The starting design is a 67-residue minibinder aimed at a bacterial Toprim domain-containing protein. It lays its first strand alongside a strand of the target, while its other strands and second helix cover a neighbouring target helix.

Target sequence: MILTEGFFDVAKLVEAGCRNVVALMGNAVSGEQIERLVRIQTLVRFPQILLFLDRDQAGLTGAQQVREQLSHHGLSVTVFDWNQLVPLNGQGAQPIPESIQDPADMSLEQLRALRRQGIL

Starting binder: MSEKEKRGLEITGYTLMDDIELIEKEAKELSEKYDDYSFEVDKDEGILYIYRKSDGELIAKVKILKQ

Computed backbone of the complex, before any changes:
């Protein structure tokens, strides 16, 4: 399961072949939203959540806070690491270009490359 | 896929936002702002439909979860 900020991110991730993509419509969660995530978990039986929020300060700070809240409720959560080296554009492991600031900034081929690596 | 089968596509996403009028407003704004996708809400089904603008293909069905 992938948690992202908005519907445009959902569109790109699903077109790239991801499934069970959840829009937060923000970078924080309420107790009610956590209960809905638990409900989705029972429907789709996902083993792990990937937080794939925007690369800016609010998104990065929000992701760490959301991870802590979800982990407190017993959910298994990983935060997408924007500093990881990844094989993009048919090249070997390299930094994610600074021009990519959210999931929707990636091309379909870049997202597919991340899926082949098991990152998505 | 037939037009009838497009409506039968599997749910591929969810949203934690349950204010359907806010979702409809956001869908309209995103559809006008970006050339890539259009976003349409079916209030009766509680589903957000995402279409690729280039060919009209249904890309995703997003379930709006109520409390």
């Amino acid at each position: 399961m992938i948690l992202t900020e908005g519907f445009f991110d959902v569109a790109k991730l699903v077109e790239a072949g991801c499934r069970n993509v959840v829009a937060l419509m923000g970078n924080a969660v309420s107790g009610e939203q956590i209960e809905r995530l638990v409900r989705i978990q029972t429907l789709v039986r996902f083993p792990q959540i990937l937080l794939f929020l925007d690369r800016d300060q609010a998104g990065l700070t929000g992701a760490q806070q959301v991870r802590e809240q979800l982990s407190h409720h017993g959910l298994s959560v990983t935060v997408f690491d924007w500093n990881q080296l990844v094989p993009l554009n048919g090249q070997g492991a390299q930094p994610i270009p600074e021009s990519i600031q959210d999931p929707a900034d990636m091309s379909l081929e870049q997202l597919r490359a991340l899926r082949r690596q098991g990152i998505l | 896929m037939s037009e009838k089968e497009k409506r039968g596509l599997e749910i591929t996403g969810y949203t934690l936002m349950d204010d359907i009028e806010l979702i409809e407003k956001e869908a309209k704004e995103l559809s006008e702002k970006y050339d890539d996708y259009s976003f349409e809400v079916d209030k009766d089904e509680g589903i957000l439909y995402i279409y690729r603008k280039s060919d009209g293909e249904l890309i995703a069905k997003v379930k709006i979860l109520k409390q």

All structures and outcomes here are computed predictions, and none has been measured.

Binder residues T12, Y14 and L16 make backbone hydrogen bonds along target N20, V21 and A23. Nonpolar binder side chains gather around target F7, F8 and A11. On either flank, binder R52 forms a salt bridge with target E15, and binder D18 with target R36.

Each variant is made from the best design so far and compared with it. Below, residues belong to the binder unless marked as the target's.

## Variant 1

Problem: Is the variant with T15->I and L16->V expected to keep, gain or lose binding?

Solution: It is likely to keep it. I15 gives up threonine's hydrogen bond to the backbone of target A23 but reaches target M25. The shorter V16 loses target L37 while preserving the strand pairing. These trades may cancel, and the starting design stays.

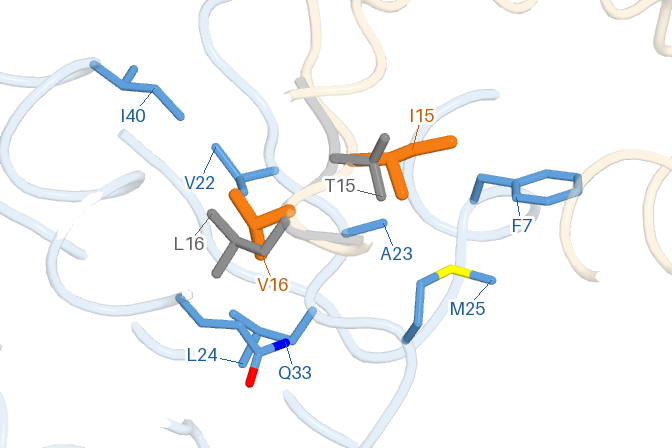
T15->I and L16->V near target F7, A23, M25 and Q33, with old side chains gray, new ones orange and target residues blue. Only one of the repeated predictions is pictured each time, with dashes for its possible hydrogen bonds; the text counts only contacts that most of the models share.

## Variant 2

Problem: Does D18->L raise predicted binding?

Solution: No, it lowers it. Leucine lies against target E32 and R36, but cannot replace aspartate's salt bridge to R36. This spot appears to favor a negative charge, so D18 stays.

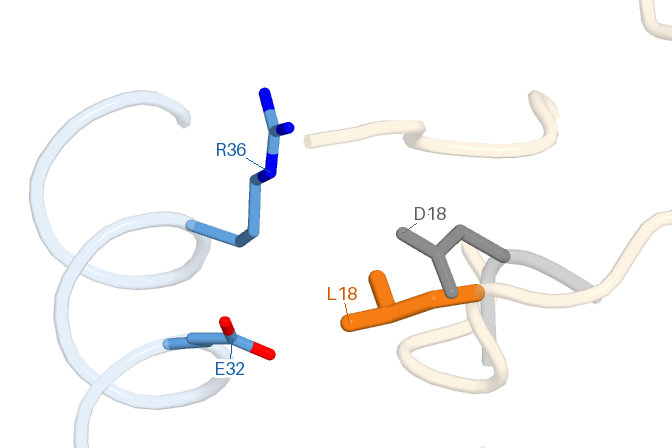
D18->L beside target E32 and R36.

## Variant 3

Problem: What do T15->S and Y34->I do to the modelled interaction?

Solution: They tighten it, and both are carried forward. S15 still touches target F7, without the hydrogen bond to target A23. I34 takes over tyrosine's contact with target F8, from which D36 and F39 withdraw. The contacts don't explain the gain, and neither substitution can take sole credit.

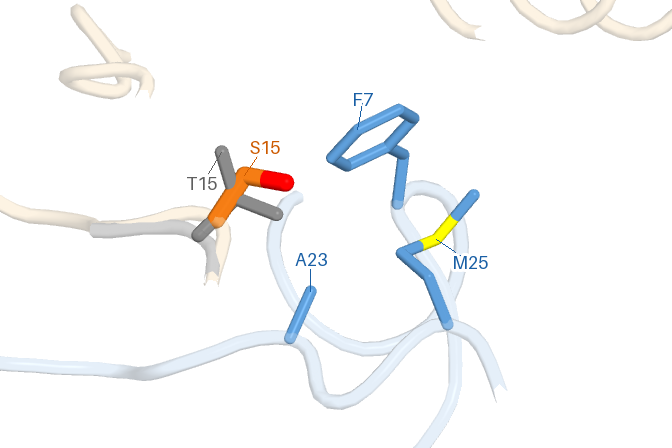
T15->S near target F7, A23 and M25.

## Variant 4

Problem: How is binding expected to respond to G13->N, E26->P and R52->H?

Solution: It is likely to fall sharply, and the variant is dropped. The complex cannot be placed reliably, so any cause is a guess. Asparagine may crowd the strand where G13 grazed target V21. Proline may distort the helix where E26 met target M25, and histidine is a poor substitute in R52's salt bridge.

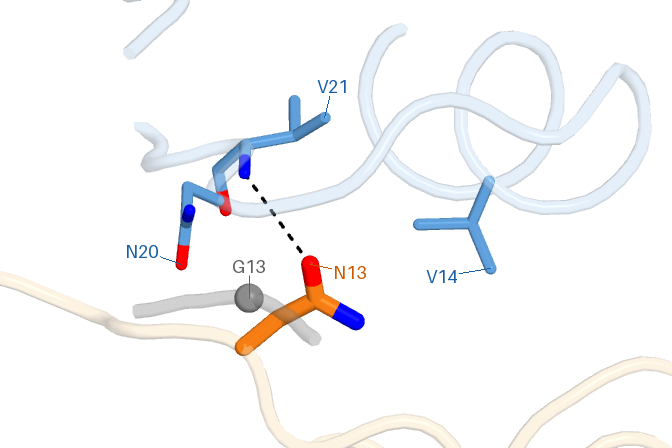
G13->N near target V14, N20 and V21.

## Variant 5

Problem: Do Y14->F, F39->A and L48->F raise predicted binding?

Solution: No, they lower it greatly and are discarded. F14 keeps the strand pairing and adds target V44, and F48 still meets target F7. Alanine at 39, however, loses the ring's contacts with target F7 and A11. A resulting hollow is a plausible cause, though it is not isolated here.

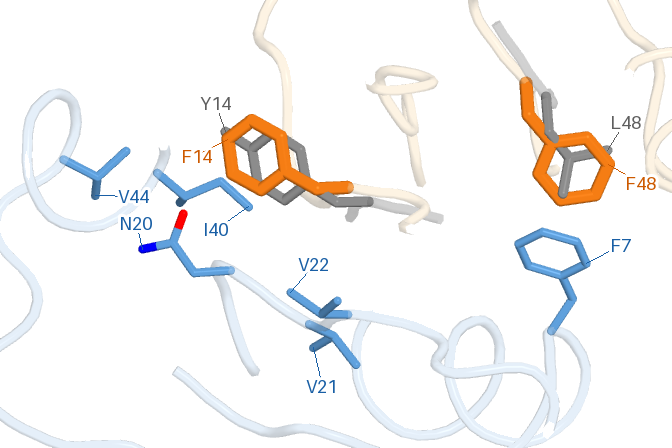
Y14->F and L48->F with target F7, V22, I40 and V44.

## Variant 6

Problem: What do T12->I and L30->Y do to the modelled interaction?

Solution: They loosen it severely, so neither stays. I12 retains its backbone bonds but loses threonine's contact with target R19. Y30 touches target F7 as leucine did, while E26 parts from target M25 and I59 from target E15. The bulkier side chains may disturb the fit.

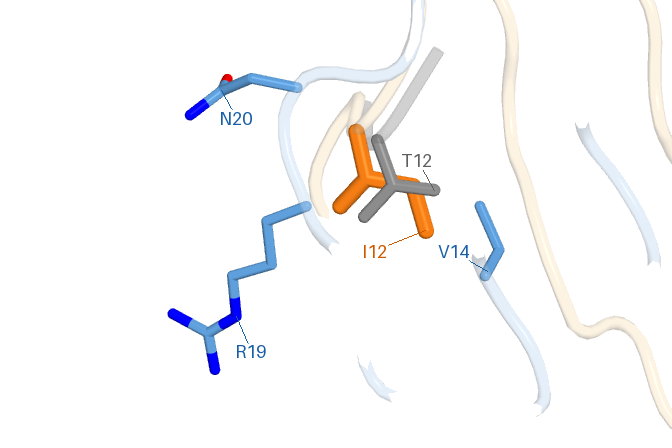
T12->I beside target V14, R19 and N20.

## Variant 7

Problem: Should we expect Y14->F with F39->T to keep, gain or lose binding?

Solution: A large loss is likely, and the pair is dropped. F14 reproduces tyrosine's contacts, whereas the small, polar T39 falls short of target F7 and A11. That points toward position 39, although variant 5 also carried F14, so the missing hydroxyl could contribute.

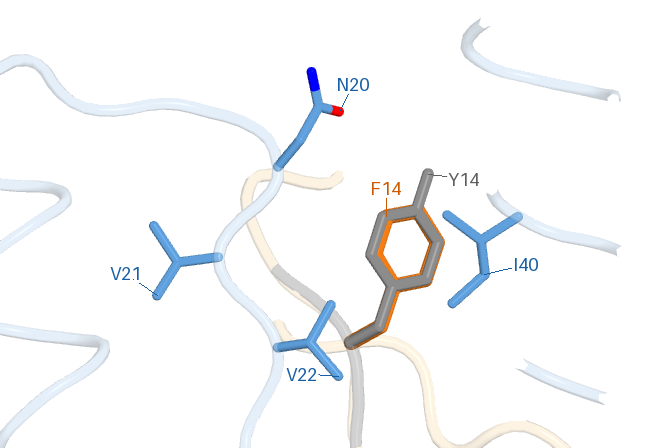
Y14->F against target V21, V22 and I40.

## Variant 8

Problem: Does Q67->N raise predicted binding?

Solution: No, it is flat, and Q67 stays. Glutamine only brushes target R36 and R39, while asparagine hydrogen-bonds to target R36. A bond at the chain's end, competing with water, may be worth little.

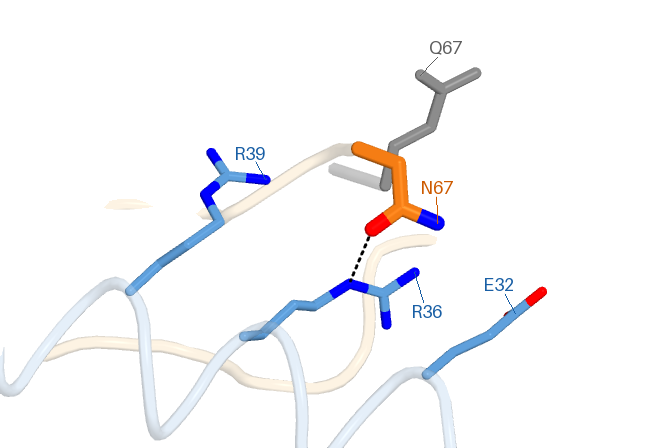
Q67->N near target E32, R36 and R39.

## Variant 9

Problem: What do T12->V and S15->T do to the modelled interaction?

Solution: They loosen it and are set aside. T15 touches target F7 as serine did. Valine matches the shape of T12 without its hydroxyl, and like isoleucine it loses target R19. This polar edge may prefer threonine, but undoing S15 could also matter.

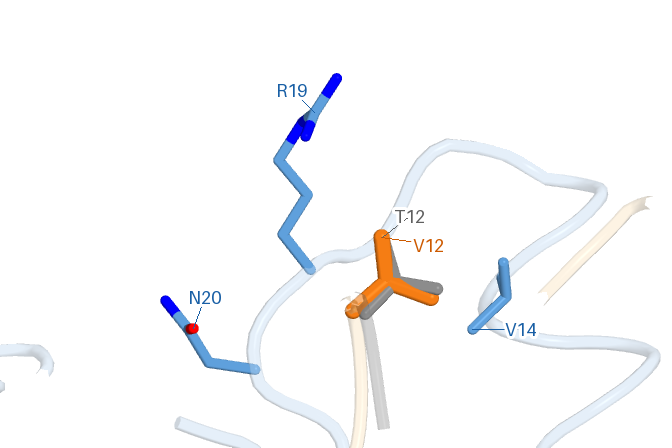
T12->V beside target V14, R19 and N20.

## Variant 10

Problem: Is the variant with I23->R, F39->I and A60->L expected to keep, gain or lose binding?

Solution: It is likely to lose a great deal, and is not kept. No dependable arrangement of the complex emerges. Possible causes include a charge where I23 met target F7, the missing ring at 39, and crowding where the small A60 met target V14.

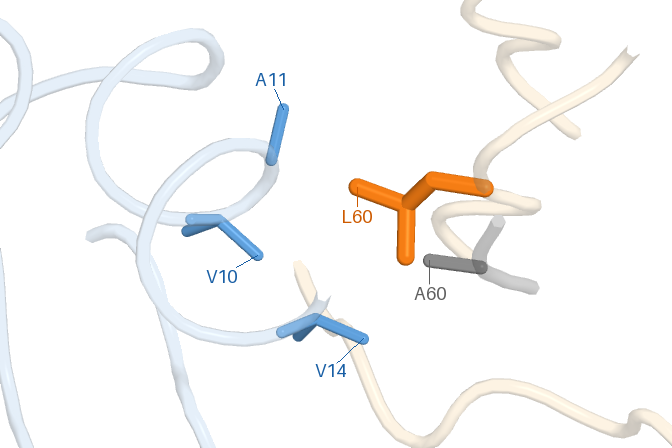
A60->L near target V10, A11 and V14.

## Variant 11

Problem: Do M17->G, I23->V and Q67->N raise predicted binding?

Solution: No, it stays about level, and none is adopted. G17 only skims target M25, which methionine rested against. V23 maintains the contact with target F7, and N67 hydrogen-bonds to target E32 and R36. Small gains and losses could be masking each other.

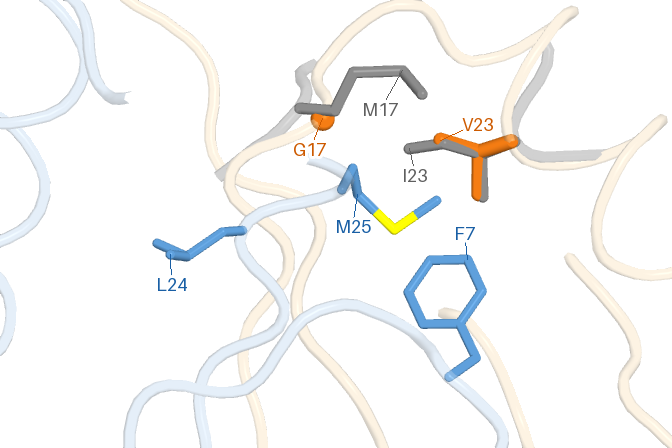
M17->G and I23->V with target F7, L24 and M25.

## Variant 12

Problem: What do D18->Q, I50->M and R52->Y do to the modelled interaction?

Solution: They loosen it drastically and are discarded. The neutral Q18 scarcely reaches target R36, and Y52 offers target E15 a hydrogen bond in place of a salt bridge. M50 adds target F8 to its contact with target A11. The extra packing apparently cannot offset the lost charge pairing.

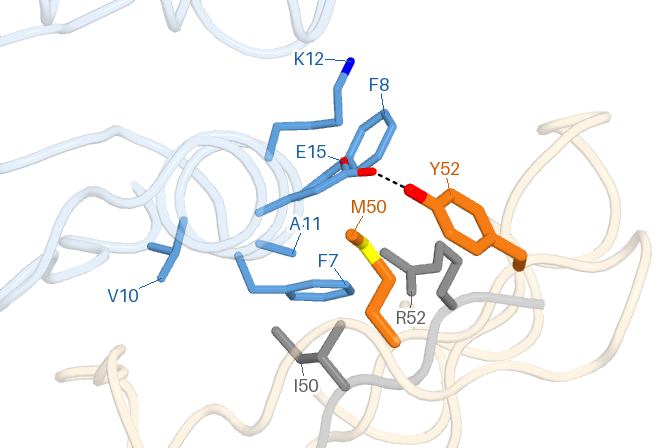
I50->M and R52->Y near target F8, A11 and E15.

## Variant 13

Problem: What is the expected effect on binding of T12->I, L16->Q and F39->M?

Solution: A loss is likely, so the best design so far stands. I12 again lets go of target R19. The polar Q16 loses target L37 and the backbone bond to target R36. M39 holds target F7 but not A11, which may make it a partial stand-in for the ring.

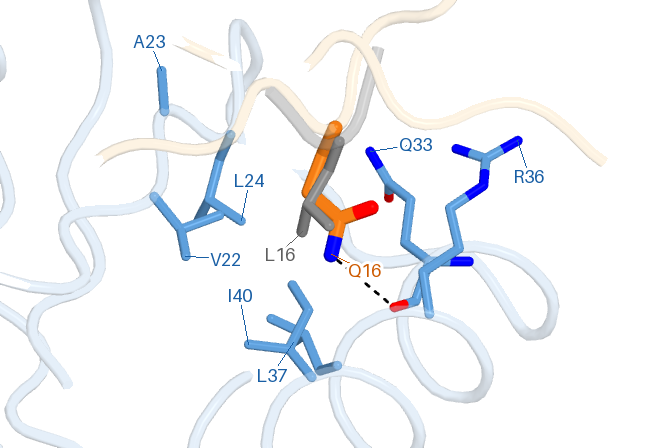
L16->Q among target V22, L24, Q33, R36 and L37.

## Variant 14

Problem: Do I34->M, Y37->H and L48->I raise predicted binding?

Solution: No, they cut it sharply and are dropped. M34 and I48 keep their contacts with target F8 and F7, respectively. H37 preserves the hydrogen bond to target E15, but no longer lies against that residue or target F8. The smaller ring may cover too little of this helix.

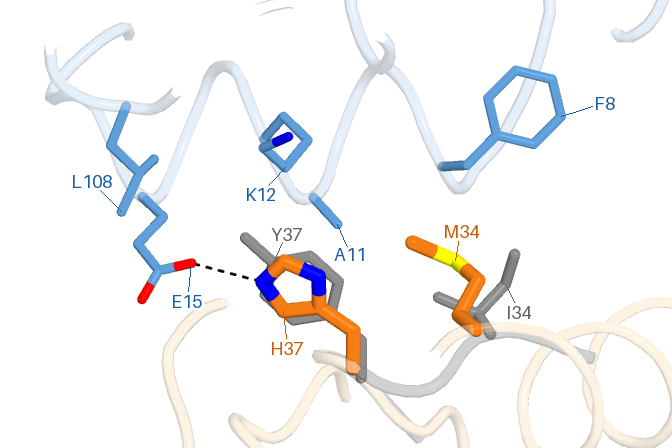
Y37->H and I34->M near target F8, A11, K12 and E15.

## Variant 15

Problem: What does E3->K do to the modelled interaction?

Solution: Nothing notable; it holds, and E3 stays. Neither side chain engages the target from the binder's first helix, which probably explains why reversing the charge matters so little.

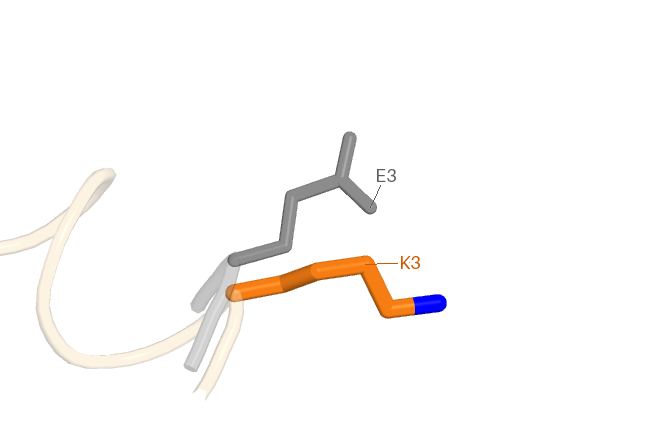
E3->K, with no target residue close enough to draw.

## Variant 16

Problem: Is G8->N expected to keep, gain or lose binding?

Solution: It is likely to keep it. This position also lies in the first helix, and neither glycine nor asparagine makes lasting contact with the target. G8 remains.

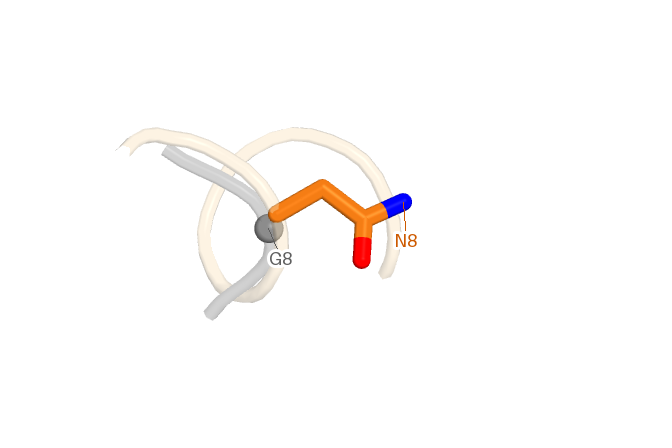
G8->N, with no target residue in drawing range.

## Variant 17

Problem: Does M17->S raise predicted binding?

Solution: No, it is essentially unchanged, and M17 stays. Serine touches target M25 as methionine did. Together with the glycine in variant 11, this suggests that a long side chain is unnecessary here.

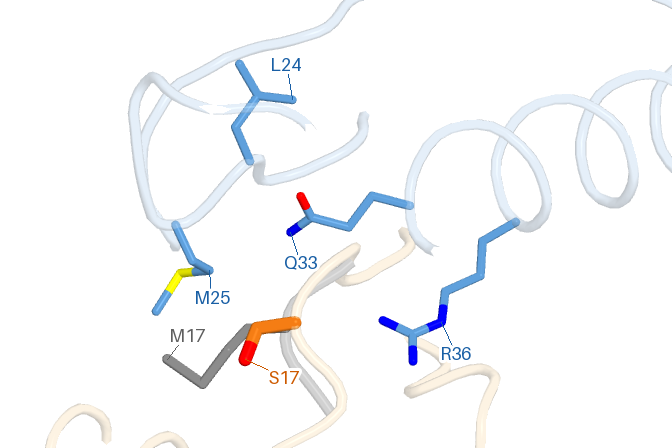
M17->S near target L24, M25, Q33 and R36.

## Variant 18

Problem: What do E29->R, K33->L and K66->L do to the modelled interaction?

Solution: They tighten it, and all three are carried forward. Positions 29 and 33 stay off the target. K66 offered a backbone hydrogen bond to target R39, whereas L66 nestles against target R36, R39 and I40. L65 leaves target I40, and the backbones of S15 and I64 gain bonds to target R36.

Removing a positive charge beside arginines while adding nonpolar contact plausibly helps, although the helix substitutions may contribute indirectly.

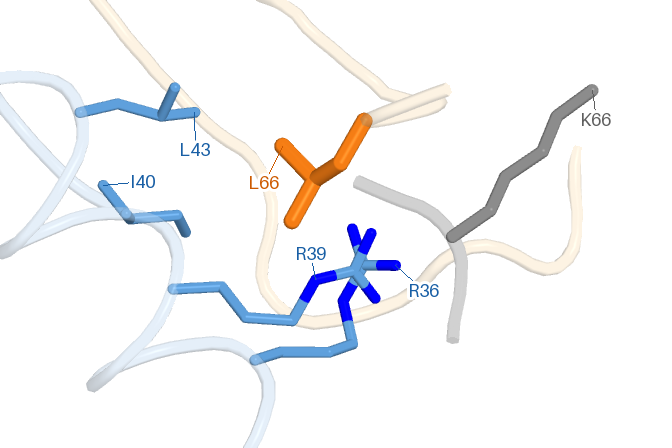
K66->L near target R36, R39 and I40, with the old binder laid onto the new pose.

## Variant 19

Problem: Is I23->V expected to keep, gain or lose binding?

Solution: It is likely to gain, and V23 is kept. Both side chains touch target F7, so the contacts don't explain the improvement. Valine may fit more comfortably, but it brought no net gain in variant 11, so its benefit may depend on the surrounding sequence.

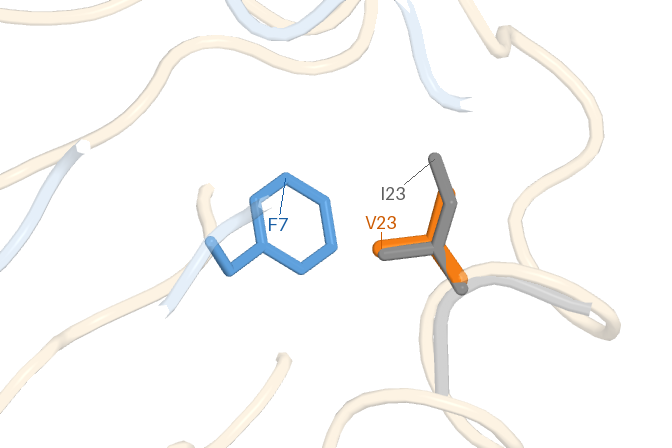
I23->V beside target F7.

## The resulting design

The best design overall carries T15->S, I23->V, E29->R, K33->L, Y34->I and K66->L. Its interface is modelled with confidence, and its predicted binding is far better than that of the start.

Final binder: MSEKEKRGLEITGYSLMDDIELVEKEAKRLSELIDDYSFEVDKDEGILYIYRKSDGELIAKVKILLQ

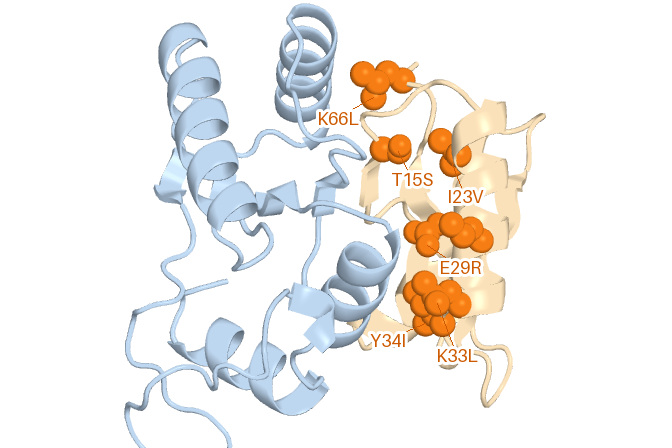
The final complex, with the target pale blue, the binder pale orange and side chains that differ from the start as orange spheres.

## What this target wants

The predictions favor a binder strand paired with target N20, V21 and A23 through T12, Y14 and L16, with a small serine at 15. Around target F7, F8 and A11, they favor aromatic F39 and Y37, supported by nonpolar V23, L30, I34, L48 and I50. On the flanks, they favor a negative D18 for target R36, a positive R52 for target E15, and a nonpolar L66 against target I40.

They argue against neutralizing the salt bridges, replacing the rings at 37 and 39, or putting a purely nonpolar side chain at 12. Most of those changes came with other substitutions, so the case for keeping D18 is the most direct. Binder positions 3, 8, 17 and 67 appear tolerant of the substitutions tried.